# Side-chain swaps in a minibinder against a PemK/MazF family toxin

The target is a type II toxin-antitoxin system PemK/MazF family toxin.

Target sequence: MQNEDLKFDEWNEVKKHIEKEKNKIVKKQKIYWIKIGKNIGSEIFGKGRVFARPVLVINVFYNGLFLGVPLSSKTKNKSGKLYYKFTDEKGNSQVALLGQMKIFDNKRKITFESNVKNEDFILIKEKIKKNIID

Starting binder sequence: QRKFKTPSEAVEWIRRKLLRQAREIYRRARGRGDEEGMMVFRAKVNFAANARLLLAAAREEEAAEQ

Structure prediction before any mutation:
Amino acid sequence: MQNEDLKFDEWNEVKKHIEKEKNKIVKKQKIYWIKIGKNIGSEIFGKGRVFARPVLVINVFYNGLFLGVPLSSKTKNKSGKLYYKFTDEKGNSQVALLGQMKIFDNKRKITFESNVKNEDFILIKEKIKKNIID
Amino acid sequence: QRKFKTPSEAVEWIRRKLLRQAREIYRRARGRGDEEGMMVFRAKVNFAANARLLLAAAREEEAAEQ
């Protein structure tokens, strides 16, 4: 697909700009729009010209890194150990894609989107621990 | 649970644990139609590889403290 080749090149240019960004701050339990990029096959990808998607911050680390879980509003057929469905602060159905959690650089941040409710955040962390880490 | 002398030791221990578990899951799941097991296998491998970013950052911080 020729169109897909162009999108990989576009993402490469976006990456070069991200690398030059100033350091940024994120906080846990918050959802941000994050430049996650153009990826392969069934891997979650970002939308639009900067390849972005909402990502929930699970934890923040040294040197401007954070552990994030991408979100999707397309919740059909996403159940089981590596998914968590919830209703966001705006009333929209979302699913946390736990199996695609990743450590990101804060420089990928665009803007704050919303918070996750305490009960959902607790259950998301427990599910990650039980099914992926432990 | 475990005590580690440095943050990088903890990250490396976790990374190695994830890879060991992933190999075991793969061995049990492949060729058996265990779709969820294969998804867990891939999640552990992908996260272990990505966690090398955190390992590098921790090592830099530890070196600066010497």

All structures and binding outcomes described here are computed predictions, and none comes from an experiment.

## The middle of helix 2

The first variant carries F47Y in binder helix 2 and is predicted to bind much more weakly than the starting design. Binder F47 lies against a hydrophobic patch formed by target L67, M101, I103 and I133. The tyrosine variant cannot be placed reliably on the target, but a plausible cost is the added hydroxyl, which needs both room and a polar partner.

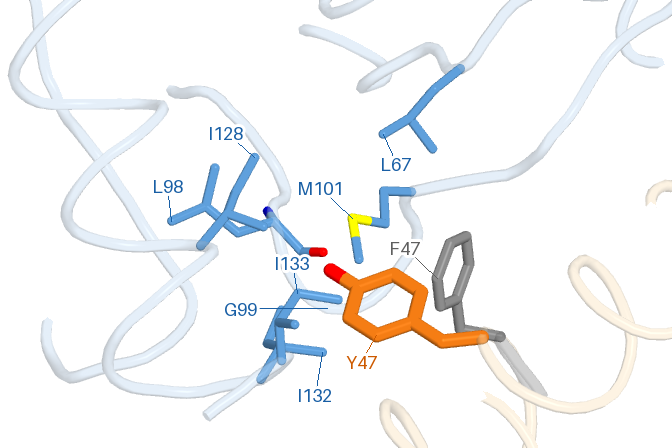
F47Y overlaid on the starting pose, with the old side chain in gray, the new one in orange and target residues, including L67, M101 and I133, in blue. Each close-up shows one of several predicted models, with close polar atoms joined by dashes; the text follows the consensus of the predictions, so the two can differ.

With F47R at the same position, the binder is predicted to bind more weakly. Again the modelled complex is uncertain. Arginine would bring a charge into the nonpolar patch and give up the phenyl ring, which probably suits this surface better than either polar replacement.

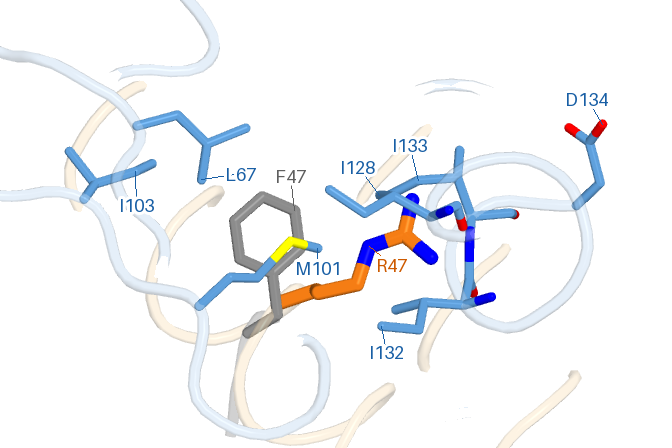
F47R overlaid on the starting pose, among target residues including L67, M101, I103 and I133.

One helical turn earlier, the K44V variant is predicted to bind much more weakly. Binder K44 rests against target I132 and hydrogen bonds to its backbone. No dependable pose emerges with valine, whose short side chain cannot make that bond and whose β-branching is also less favorable in a helix.

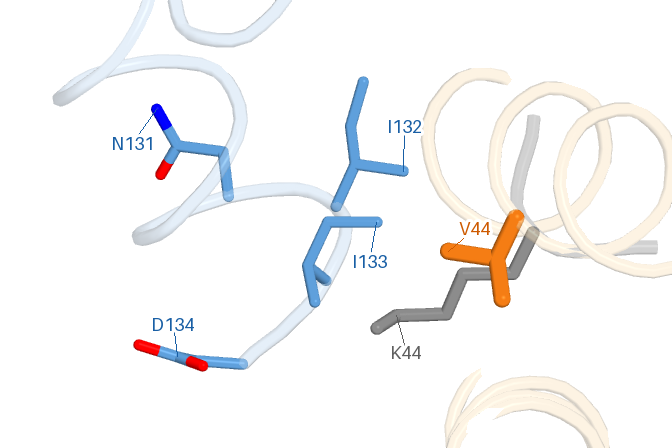
K44V overlaid on the starting pose, beside target N131, I132, I133 and D134.

The N50S swap gives a variant that is predicted to bind much more tightly. Like asparagine, serine touches target K102 and I103 and hydrogen bonds to the I103 backbone. Elsewhere, binder N46 gains a hydrogen bond to the backbone of target M101, while binder L18 loses contact with target I133. The shorter side chain may let helix 2 settle closer to this target strand. The variant becomes the working design, against which new swaps are compared.

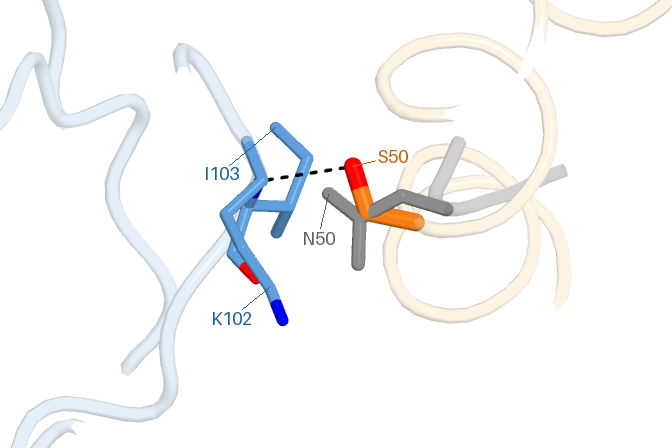
N50S beside target K102 and I103.

When that serine is replaced in S50W, the binder is predicted to bind much more weakly. The serine's contacts with target K102 and I103 give way to an uncertain placement. If the helix must approach the strand closely here, a bulky indole would obstruct it. S50 is retained.

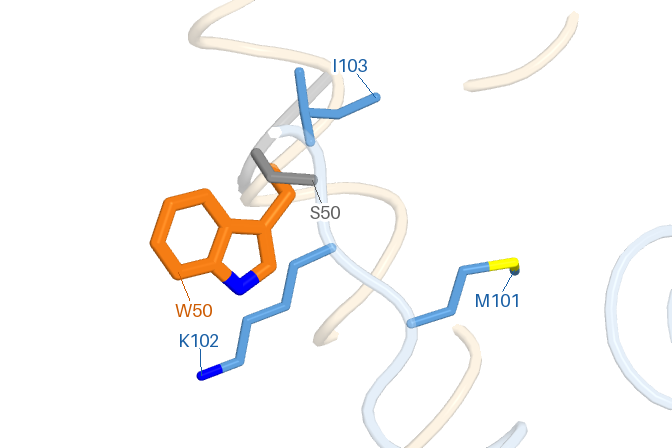
S50W with target M101, K102 and I103.

## The flanks of helix 2

A variant combining V40F and A58V is predicted to bind much more weakly. In the working design, binder V40 meets target L82, and binder A58 meets target Y62 toward the other end of the helix. Both swaps add bulk at existing contacts, so crowding is possible. The variant has no reliable pose, however, and neither swap can be blamed individually.

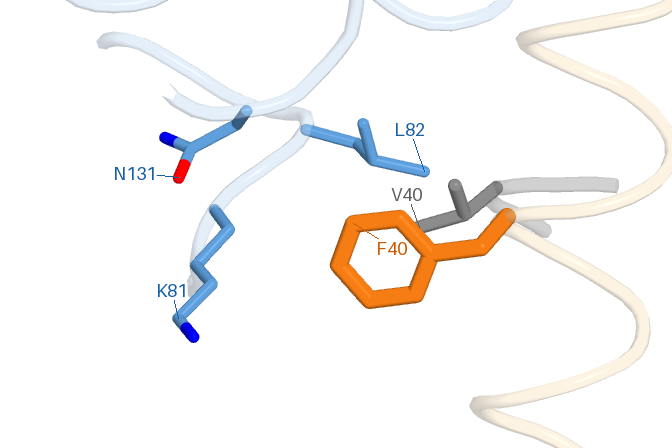
V40F near target K81, L82 and N131.

The A57S variant is predicted to bind more weakly. Binder A57 sits against target N63 and hydrogen bonds to it through its own backbone. Serine keeps the backbone bond and exchanges the packing for a side-chain hydrogen bond to the same residue. That bond may not repay the cost of stripping water from the hydroxyl and losing a good helix former.

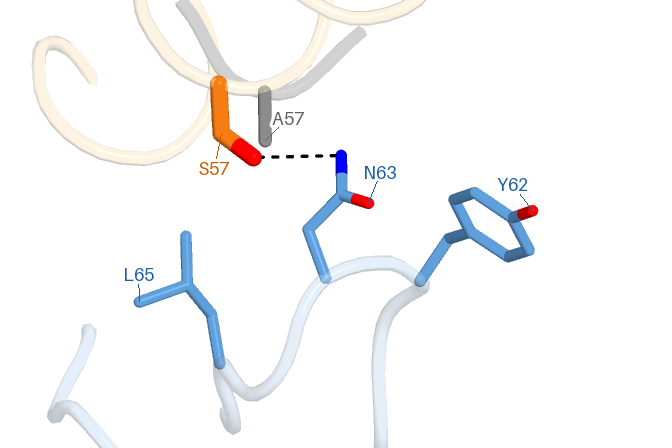
A57S with target Y62, N63 and L65.

## Helix 1 and the interface rim

In helix 1, Q21K leaves predicted binding about the same. Binder Q21 hydrogen bonds to the backbone of target D134, which lysine only grazes. Binder K17 gains a salt bridge to that aspartate, and binder K44 gains a hydrogen bond to its backbone. Meanwhile, the bonds from binder K17 and N46 to the backbones of target I133 and M101, respectively, disappear. Gains and losses appear to cancel, and Q21 stays.

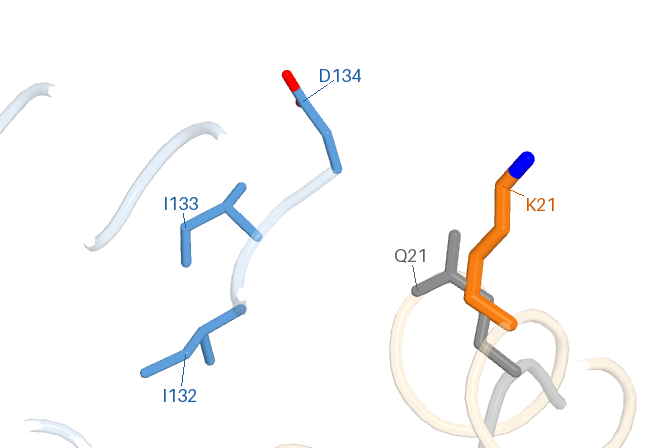
Q21K near target I132, I133 and D134.

The F41Y variant, altered in helix 2, is predicted to bind about as tightly as the working design. Neither ring makes lasting contact with the target. This probably explains why a hydroxyl that is costly at binder position 47 is tolerated here. The swap is not carried forward.

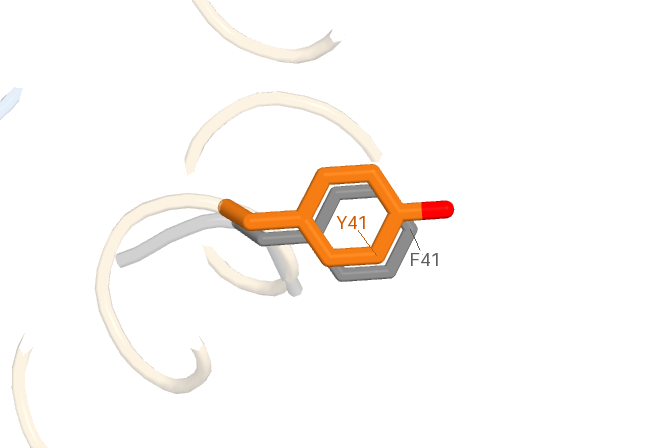
F41Y, with no target residue near enough to be drawn.

With I14L in helix 1 and E61R in helix 2 together, the binder is predicted to bind more tightly. Binder I14 has no persistent target contact, whereas leucine just reaches target I133. Binder E61 only brushes target N63, whereas arginine lies against target Y62. An arginine's long chain and flat, charged tip suit an aromatic neighbor, and leucine favors a helix more than isoleucine does, so either swap or both could contribute. Both enter the working design.

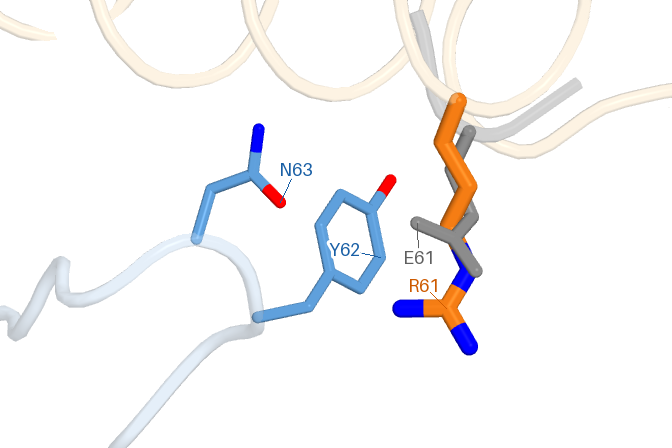
E61R beside target Y62 and N63.

Near the start of helix 1, P7T makes no appreciable difference to predicted binding. Binder P7 is by now only in marginal contact with target Y62, and threonine is no more engaged. The position seems to contribute little in this setting, and proline is kept.

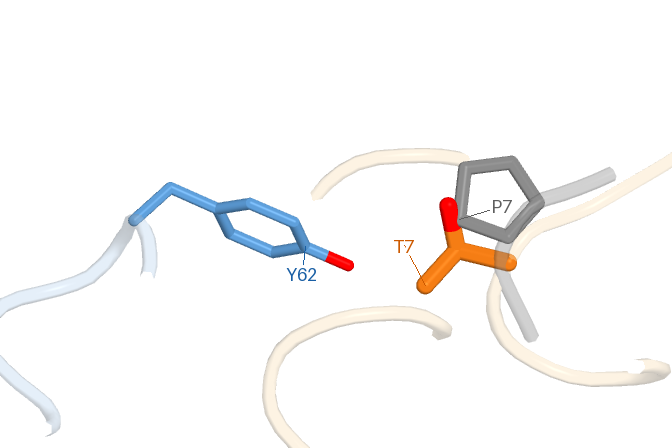
P7T near target Y62.

## Contacts around target I103 and I133

The S50E variant is predicted to bind much more weakly. Glutamate preserves the serine's contacts with target K102 and I103, including the hydrogen bond to the I103 backbone, but its neighbors shift. Binder N46 loses its bond to the backbone of target M101, binder F47 leaves target I103, and binder L53 leaves target L65, although binder A43 gains contact with target L82. Taken with asparagine and tryptophan, this suggests that side chains larger than serine keep the helix from seating well.

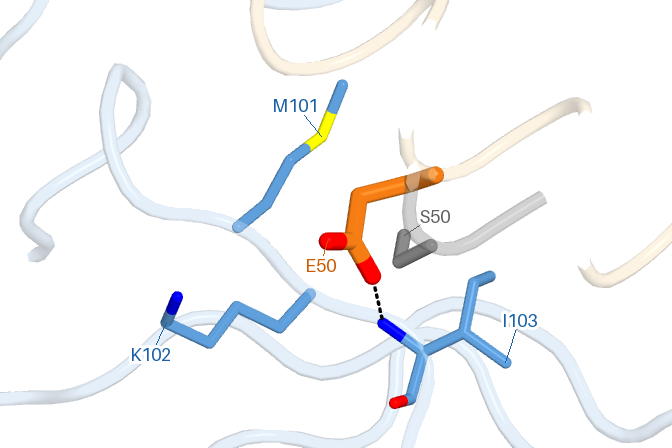
S50E with target M101, K102 and I103.

Introducing L14D into helix 1 yields a binder that is predicted to bind more weakly. The leucine's light touch on target I133 vanishes, as does the hydrogen bond from binder K17 to that residue's backbone. Aspartate is charged and a poor helix former, so it may unsettle a site that accommodates both isoleucine and leucine. L14 remains.

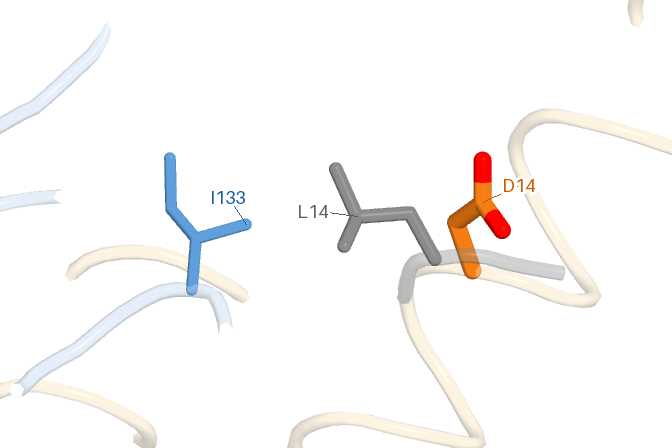
L14D near target I133.

The A51L variant, changed in helix 2, is predicted to bind more tightly. Alanine scarcely reaches target I103, while leucine packs against it. Binder F47 and L54 both lose their contact with that isoleucine, so the packing is redistributed. Leucine at position 51 may simply be better placed to cover this hydrophobic side chain. The swap joins the working design.

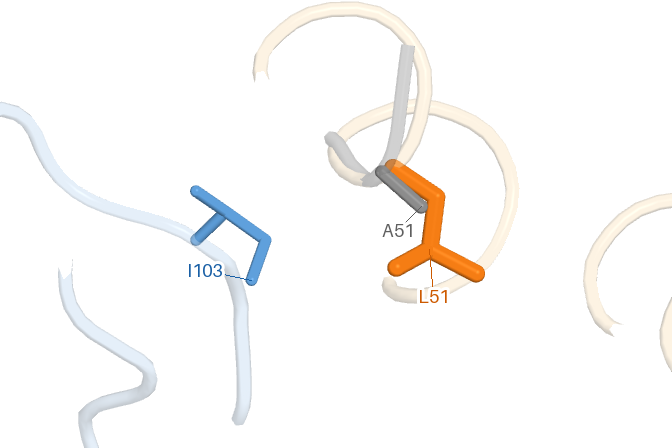
A51L beside target I103.

## The outer turns and aromatic center of helix 2

With E60A, the binder is predicted to bind about as tightly as before. Binder E60 makes only glancing contact with target N63, and alanine has no steady partner on the target. Little seems to depend on this side chain, and the working design keeps E60.

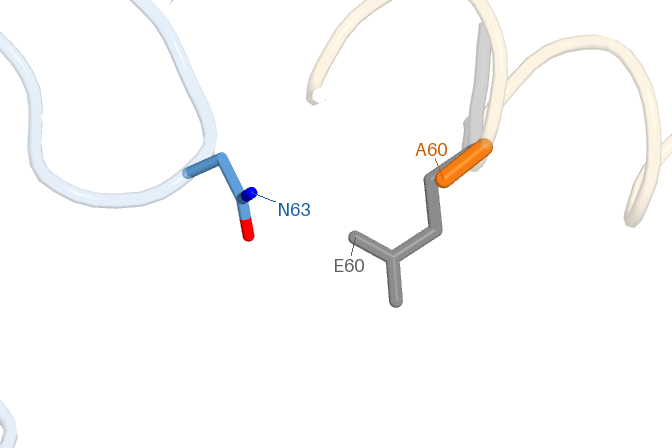
E60A near target N63.

The variant pairing E36Y with A43E is predicted to bind much more weakly. Binder E36 lies along target K81 and hydrogen bonds to its backbone, while binder A43 fits against target G99. The new complex cannot be modelled with confidence. Tyrosine might disrupt the former site, and glutamate might force bulk and charge into the close approach to glycine, but their effects cannot be separated.

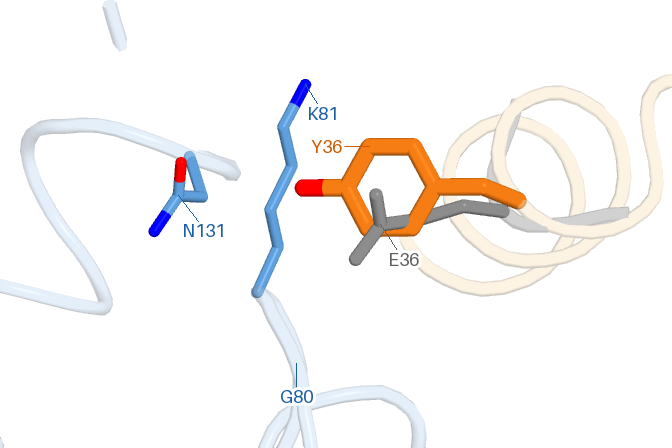
E36Y overlaid on the working design's pose, near target G80, K81 and N131.

When F47W is combined with R61K, the binder is predicted to bind much more weakly. Tryptophan keeps the phenylalanine's contacts with target L67 and M101 but trades target I133 for I103 and I132. Lysine, like arginine, rests on target Y62. Binder S50 and L51 stop packing against target I103, binder L54 moves from target L65 to I103, and binder A43 picks up target L82 and I132. The changes suggest a disturbed central fit, though this variant alone cannot assign the cause.

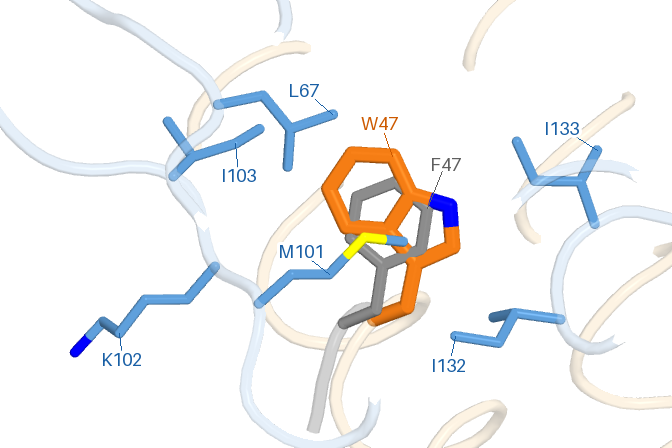
F47W in the variant that also carries R61K, among target residues including L67, M101, I103 and I132.

The variant with F47W alone is also predicted to bind much more weakly, so R61K is not needed for a large loss. Tryptophan touches target L67 and M101 but no longer I133. Binder L51 again loses target I103, binder L54 again shifts from target L65 to I103, and binder K17 loses its bond to the backbone of target I133. With the tyrosine and arginine results, this points to a site matched to phenylalanine in both size and nonpolar character.

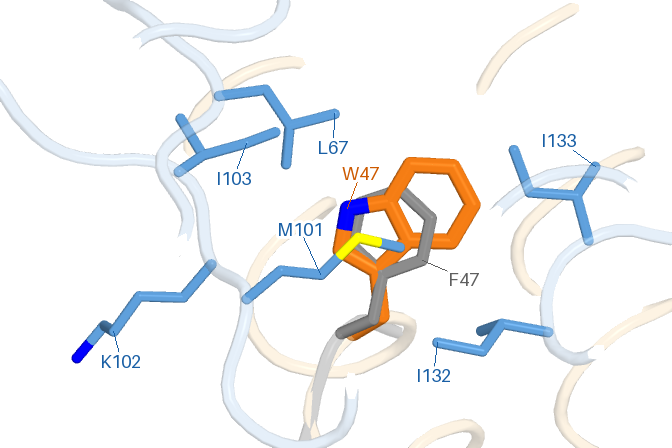
F47W as a single swap, among target residues including L67, M101, I103 and I133.

## The interface as a whole

The best design carries I14L, N50S, A51L and E61R, and is predicted to bind much more tightly than the starting design, with a confidently modelled interface.

Final binder sequence: QRKFKTPSEAVEWLRRKLLRQAREIYRRARGRGDEEGMMVFRAKVNFAASLRLLLAAAREREAAEQ

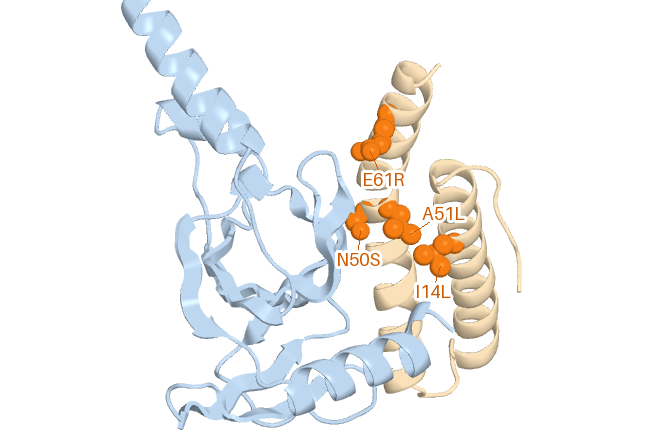
The whole final complex, with the target in pale blue, the binder in pale orange and the side chains that differ from the start as orange spheres.

The predictions favor a binder whose helix 2 lies close along the target segment from G99 to I103. At the center they prefer phenylalanine at binder position 47, against target L67, M101 and I133, a small serine at 50, bonded to the backbone of target I103, and leucine at 51 to cover that isoleucine's side chain. Hydrogen bonds to the target backbone surround this core, from binder K17 to I133, Q21 to D134, E36 to K81, K44 to I132 and N46 to M101.

On one flank, the favored design places nonpolar binder M39 and V40 on target L82, and a small alanine at 43 against target G99. On the other, binder L54 meets target F61 and L65, while binder A57, A58 and R61 gather around target Y62. The predicted benefit of R61 is seen only together with L14.

The predictions argue against larger or more polar side chains at binder position 47, bulk or charge at 50, valine in place of the long lysine at 44, serine at 57 and aspartate at 14. Enlarging 40 and 58 together, or 36 and 43 together, is also disfavored. The swaps tried at binder positions 7, 21, 41 and 60 make little predicted difference.